Minibinder variants against a Paenibacillus AbiEii/AbiGii family protein

The target is a nucleotidyl transferase AbiEii/AbiGii toxin family protein from Paenibacillus.

Target sequence: MHHLTNELQQVLKMTAKCLNSTNQKWLLGGSCSLILQEVKVHIPPRDIDLYADAKAVEMLHTAIKKWSVDEQELNKEGLYSSILSHYVLNDAQIELVGDFRISSNTFEYSVKVEDTLWTDAPEIELDGVQMCLTPLSHELIFNMLRERIDRYEAIAMRMREELEKHLPLLEKLVRHHWLEENQILLIAKLLEAPTLLRYMSKR

Starting binder: MTPEQEKNRKKFLVRRAGRRIIRAYRRAGINVGKGVFRPLLMAALREIGLEDFLFQFDAVWDYVKDYDDYPDD

Computed backbone of the complex, before any changes:
């Protein structure tokens, strides 16, 4: 049983219909993605988080602009960089995140929907409306970099139930990004996946 | 922007102000209670010209008090 309310599911379907009409690739992320993939999330989601590449984000924005509450703009805040825009439909808040990056002096991670995540993104259907979800391998790294201990532990627990399914993308993500040694060690410990330790030797 | 869009925009801005307060304090390791949150929200709303929207305080508090599971964006 999903813990998405009927109201949020209606907003999701209405939003997805508009976004799908653009033929642009986008992913449903955040707590909605986690719950739909059966990660244990304590508080039901009330917001919708959408991810896309920079090349797609303008057309996606245009498709849902009727619900817009701001302008689509480059935003840099703390460790985060993205092209952001926000919407309200019914009582739900929607965030469209384009070209997302999180970085510091010691790590850099970027969300590349088409080139990296798309082929591993789970697809779901709500009453005939299709949408793709952010893969858990991505969500694990993202929540680790945000230091959300309870969140990334719950994600790891779910991933261990089907570890072989998640490892190929996870290894690709670890290989293709600049992560700290202790971050890679933590992922390997959380998943009981020692093969990941080979990527620590990069420096 | 339609009147409905403008109303939704102000609701969004008020909620964002509240979330930013909670996120800033959590990053410092501090859980903010309802009593401390109220004057912080008033100050944030005054800075953006929305202090008249403090009548929404209880709704904003209900929105942000459970925010610690997924605080971002």
């Amino acid at each position: 049983m999903h813990h998405l309310t009927n109201e949020l599911q209606q907003v999701l379907k209405m939003t997805a219909k508009c976004l799908n009409s653009t033929n642009q690739k986008w992913l449903l992320g955040g707590s909605c993605s986690l719950i739909l993939q059966e990660v244990k999330v304590h508080i039901p989601p009330r917001d919708i988080d959408l991810y896309a590449d920079a090349k797609a984000v303008e057309m996606l924005h245009t498709a849902i602009k009727k619900w817009s509450v701001d302008e689509q703009e480059l935003n840099k805040e703390g460790l985060y960089s993205s092209i952001l825009s926000h919407y309200v439909l019914n009582d739900a808040q929607i965030e469209l995140v384009g070209d997302f990056r999180i970085s510091s002096n010691t790590f850099e991670y970027s969300v590349k929907v088409e080139d990296t995540l798309w082929t591993d993104a789970p697809e779901i259907e709500l009453d005939g409306v299709q949408m793709c979800l952010t893969p858990l391998s991505h969500e694990l790294i993202f929540n680790m970099l945000r230091e959300r201990i309870d969140r990334y532990e719950a994600i790891a627990m779910r991933m261990r139930e089907e570890l072989e399914k998640h490892l190929p993308l996870l290894e690709k993500l670890v290989r293709h990004h600049w992560l700290e040694e202790n971050q890679i060690l933590l992922i390997a410990k959380l998943l009981e996946a020692p093969t990941l330790l080979r990527y620590m030797s990069k420096r | 922007m339609t009147p409905e869009q403008e109303k939704n925009r102000k609701k969004f801005l008020v909620r964002r102000a509240g979330r930013r307060i909670i996120r800033a304090y959590r990053r410092a390791g501090i859980n903010v209670g309802k009593g401390v949150f109220r004057p912080l929200l008033m100050a944030a709303l005054r800075e953006i010209g929305l202090e008249d929207f403090l009548f929404q305080f209880d709704a904003v508090w209900d929105y942000v008090k459970d925010y610690d599971d997924y605080p971002d964006d």

All structures and outcomes here are computed predictions, not measurements.

Variant 1. N8Y and D69N together give a poorer predicted binder than the starting design, which remains the incumbent. Originally, N8 in the binder's first helix rests against target V88, and the backbone of D69, in its C-terminal tail, hydrogen-bonds to target R148. The variant cannot be placed reliably, so its contacts offer no explanation.

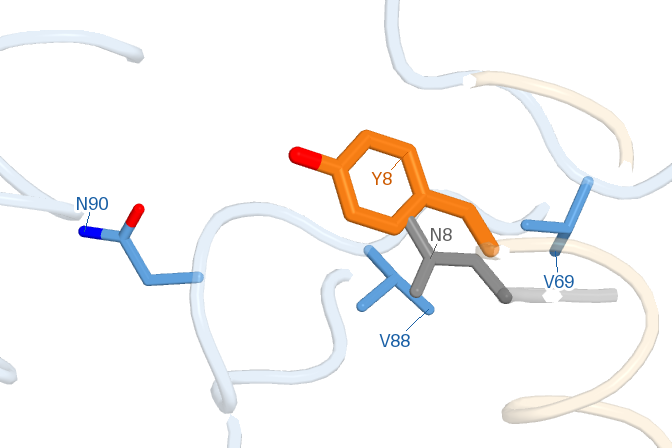
N8Y beside target V69, V88 and N90, with the old side chain gray, the new one orange and target residues blue. The close-ups each come from a single predicted structure, whose polar contacts are dashed; a bond that most other predictions lack is treated as absent in the text.

Variant 2. With R9Y, R15N and Y63D, predicted affinity falls sharply. In the incumbent, R9 touches target V69, R15 hydrogen-bonds to the target D91 backbone, and Y63, in the third helix, lies against target R46 and hydrogen-bonds to D47. An aspartate near D47 might be repelled, but the variant's placement is too uncertain to tell.

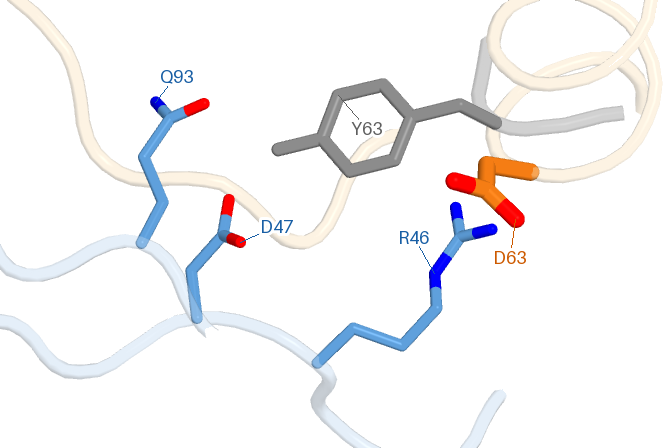
Y63D near target R46, D47 and Q93, with the variant laid onto the earlier pose.

Variant 3. R23N, D66R and Y70E leave predicted affinity about level, and the incumbent stays. Binder position 23 has no lasting contact in either form. R66 gives up target I43 and approaches the like-charged R46, while E70 leaves target G30 for the like-charged D47, adding a backbone hydrogen bond to R146. The binder shifts and loses hydrogen bonds from R15 and D62. These contacts do not explain why the result holds steady.

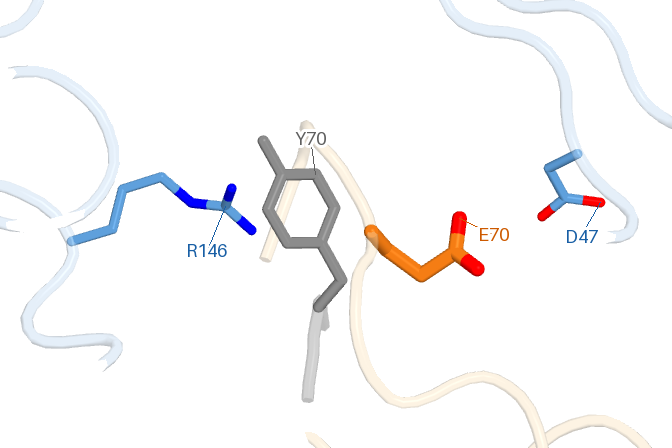
Y70E near target D47 and R146, with the old binder laid onto the new pose.

Variant 4. D69N with D72Y makes a better predicted binder, and both mutations carry forward. In the tail, D72 only grazes target Y80 and R146, whereas Y72 nestles against target Y80, E95, V97 and F100 and hydrogen-bonds to S82. Binder residues 68 and 69 lose backbone bonds to target R148, but P71 and D73 gain bonds to target R146 and S31, respectively. An aromatic ring filling a largely hydrophobic pocket is the likely benefit, though the mutations are not separated.

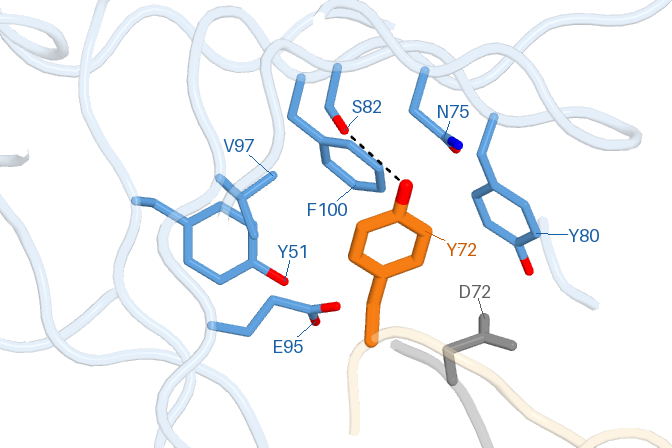
D72Y among target Y80, S82, E95, V97 and F100.

Variant 5. Predicted affinity is essentially unchanged by Y63R and D73N, and neither is kept. R63 forms salt bridges with target D47 and D91 but sits close to the positive R46. At the binder's C-terminus, N73 keeps hydrogen bonding to target S31 while giving up the aspartate's salt bridges to R146, R148 and R151. The electrostatic gains and losses may cancel.

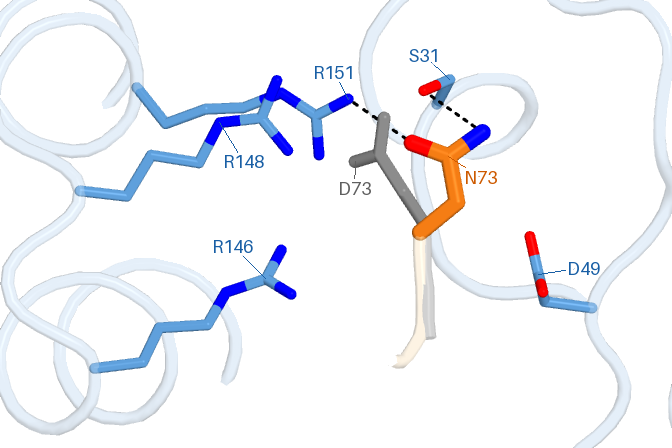
D73N beside target S31, D49, R146, R148 and R151.

Variant 6. The pair N8D and R19N lowers predicted affinity. D8 touches target V88 as the asparagine did, now setting a charge against a nonpolar side chain. Further along the first helix, the shorter, neutral N19 loses the arginine's salt bridge to target D47. Either change could account for the decline.

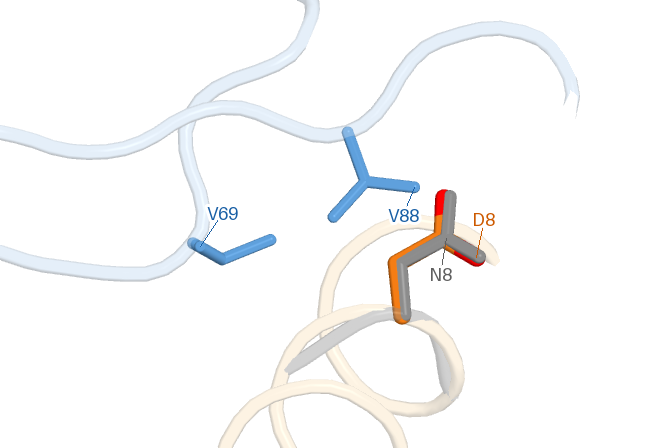
N8D beside target V69 and V88.

Variant 7. N8L plus F12Y yields a poorer predicted binder. L8 stays against target V88. Y12 keeps the phenylalanine's contacts with target V69, H86 and Q93, also reaches V88, and hydrogen-bonds to H86. However, binder Q5 loses its hydrogen bonds to the backbone of target K65 and K66, suggesting that the local gains come with a less well seated helix.

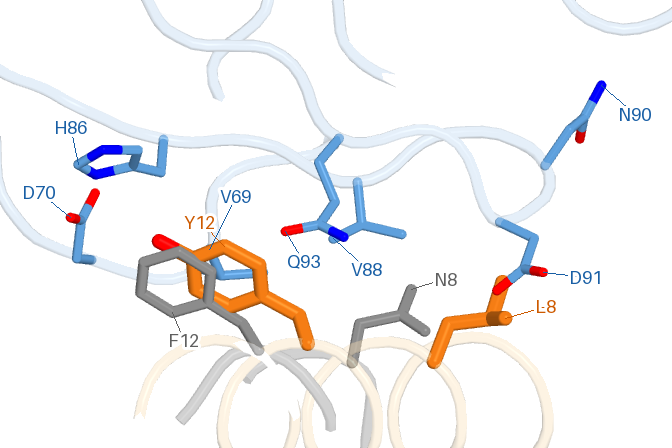
F12Y and N8L facing target V69, H86, V88 and Q93.

Variant 8. On introducing D68W and Y72H, predicted affinity falls. W68 leans on target R148 where the aspartate made a salt bridge. H72 stays in the pocket and hydrogen-bonds to target S82 and E95, but binder Q5, P71 and D73 lose hydrogen bonds. The smaller, more polar ring may anchor the tail less well, although the lost charge pair could matter too.

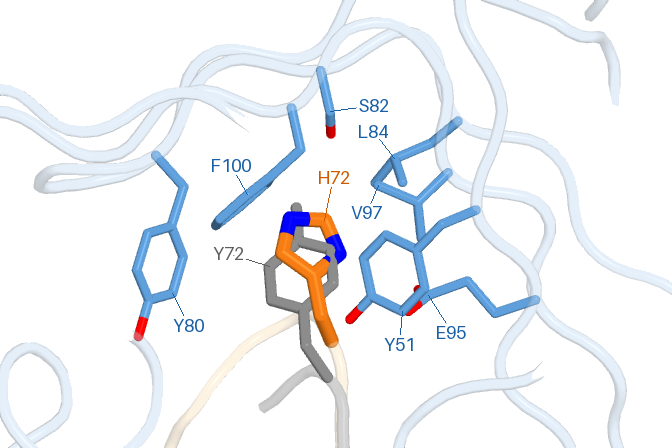
Y72H among target Y80, S82, L84, E95, V97 and F100.

Variant 9. E6Q alone raises predicted affinity, and this variant becomes the incumbent. Binder position 6 makes no persistent target contact as either residue. Nearby, M1 now touches target V69 and R9 hydrogen-bonds to that residue's backbone, while F12 loses touch with target Q93. The effect appears indirect: removing a negative charge may let the start of the helix settle differently.

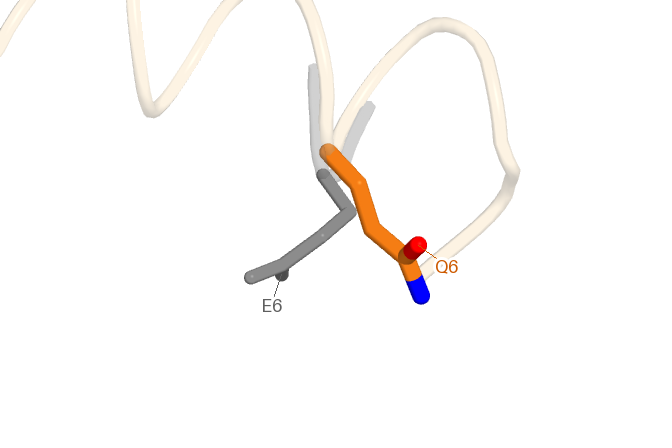
E6Q, with no target residue close enough to be drawn.

Variant 10. The variant carrying M1A and Y63Q is a poorer predicted binder. Alanine gives up the methionine's hydrophobic contact with target V69. Q63 makes a backbone hydrogen bond to target R46 but loses the tyrosine's packing against it and the hydrogen bond to D47. Binder F12 regains target Q93, while Q5 loses bonds to the target K65 and S68 backbone. Both smaller side chains plausibly contribute.

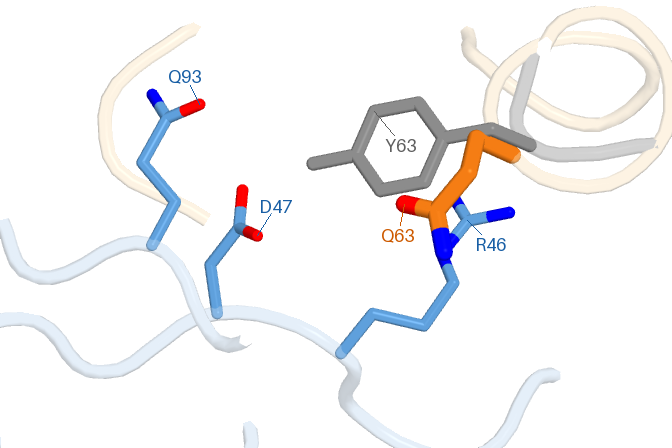
Y63Q near target R46, D47 and Q93.

Variant 11. Predicted affinity rises with E47A, Y70I and P71Y, and all three join the incumbent. Binder position 47, in the second helix, stays clear of the target, and I70 drops the tyrosine's contacts with target R146 and R148. Where P71 touched target Y80 and bonded to R146, Y71 spreads across the strand residues L84, H86 and E95. Binder R20 gains a salt bridge to target E77, and R15 and Y63 reach Q93, though D68 and D73 lose contacts with R148. The added aromatic surface on the target's strands may be the benefit, but it is not tested alone.

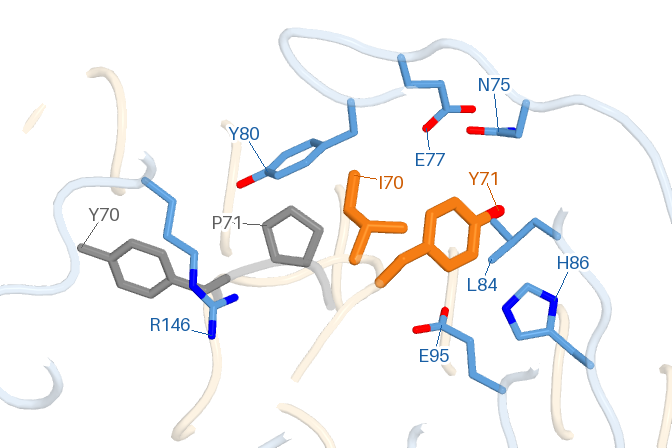
P71Y and Y70I near target Y80, L84, H86, E95 and R146.

Variant 12. Q5N, K11R and Y72E produce a much poorer predicted binder. The shorter N5 keeps the bond to the target K66 backbone but loses S68, and R11 preserves the lysine's salt bridge to target D91. Y72 had been enclosed by target Y80, S82, L84, V97, F100 and F142, whereas E72 only brushes R146, and the binder shifts. A carboxylate probably suits this hydrophobic pocket badly, especially beside target E95.

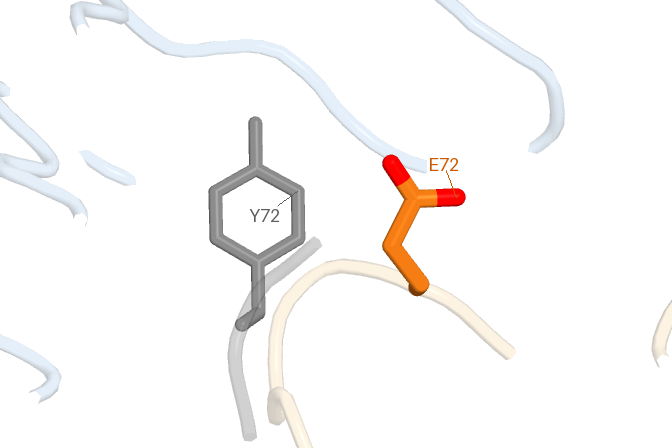
Y72E, with the old binder laid onto the new pose and no target residue close enough to be drawn.

Variant 13. Under N8I, R19L and Y63H, predicted affinity drops steeply. I8 still touches target V88, but L19 cannot keep the salt bridge to target D47. H63 hydrogen-bonds to target R46, losing the tyrosine's packing and its bond to D47. Binder R15 now pairs with D47, at the price of approaching the positive R46, and K11 loses its bridge to target D91. Disruption of this charged network is a plausible cause.

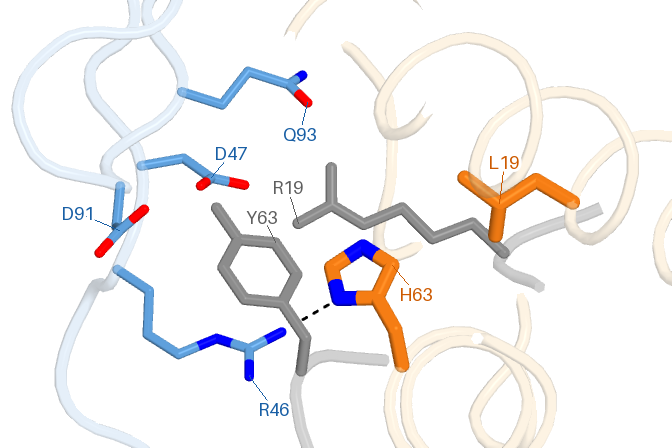
Y63H and R19L near target R46, D47, D91 and Q93.

Variant 14. K11L with V32P makes little difference to predicted affinity, so the incumbent stands. L11 rests against target D91 in place of the lysine's salt bridge, and binder loop position 32 remains out of contact. Binder M1 and R9 lose packing with target V69, and Q5 loses its bond to S68. The K11 salt bridge seems dispensable in this setting.

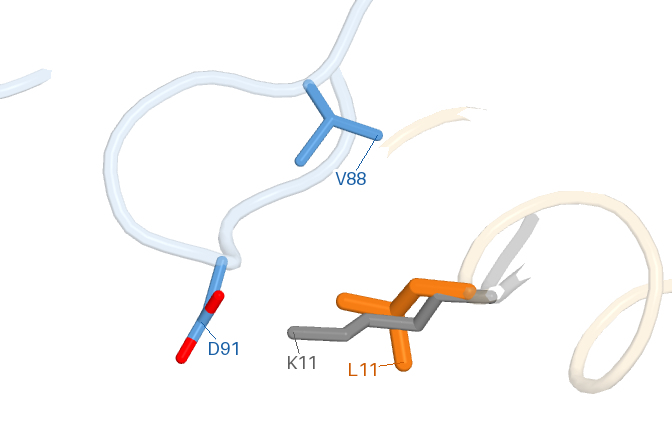
K11L beside target V88 and D91.

Variant 15. Y72L by itself causes a large fall in predicted affinity. Leucine touches target Y51, V97 and F100, but loses the tyrosine's contacts with Y80, L84 and F142 and its hydrogen bonds to S82, E95 and R146. Binder R15, R20 and Y63 also lose contacts. This single mutation suggests that hydrophobicity is not enough: the pocket seems to need the ring's size and shape, its hydroxyl, or both.

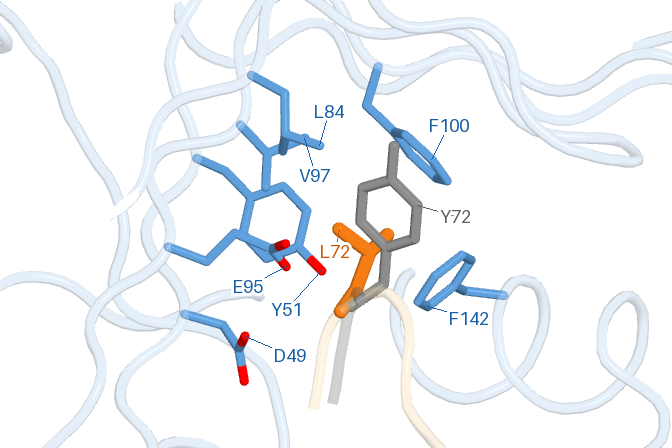
Y72L among target Y51, L84, E95, V97, F100 and F142.

The best design overall is variant 11, which carries E6Q, E47A, D69N, Y70I, P71Y and D72Y. It is a much better predicted binder than the starting design, and its interface is modelled with confidence.

Final binder: MTPEQQKNRKKFLVRRAGRRIIRAYRRAGINVGKGVFRPLLMAALRAIGLEDFLFQFDAVWDYVKDYDNIYYD

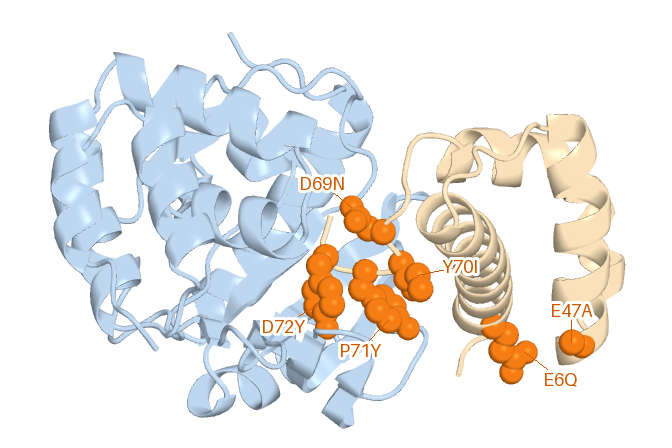
The final complex, with the target pale blue, the binder pale orange and side chains that differ from the start as orange spheres.

The predictions favor, most clearly, tyrosine at binder position 72, filling the target pocket of Y80, L84, V97, F100 and F142 and hydrogen-bonding to S82. Designs with leucine, histidine, glutamate or aspartate there all fare worse. The preferred tail also has a tyrosine at 71, lying across target L84, H86 and E95, and ends in D73, paired with target R151, though a variant with asparagine there holds level.

Along the first helix, the favored design surrounds target V69 with the nonpolar surfaces of M1 and F12, keeps Q5 long enough to reach the target K66 and S68 backbone, and has glutamine rather than glutamate at 6. The small, neutral N8 sits against target V88, and no variant replacing it improves. Arginines at 15, 19 and 20 meet target D91, D47 and E77, while position 11 appears more tolerant. In the third helix, Y63 both lies against target R46 and bonds to D47, and only the variant with arginine there keeps pace. Apart from E6Q and Y72L, these preferences rest on contacts and combined mutations, so they are tentative. The predictions argue against shrinking or charging the residue at 72, stripping away the partners of target D47, and adding local contacts at the expense of those that seat the first helix.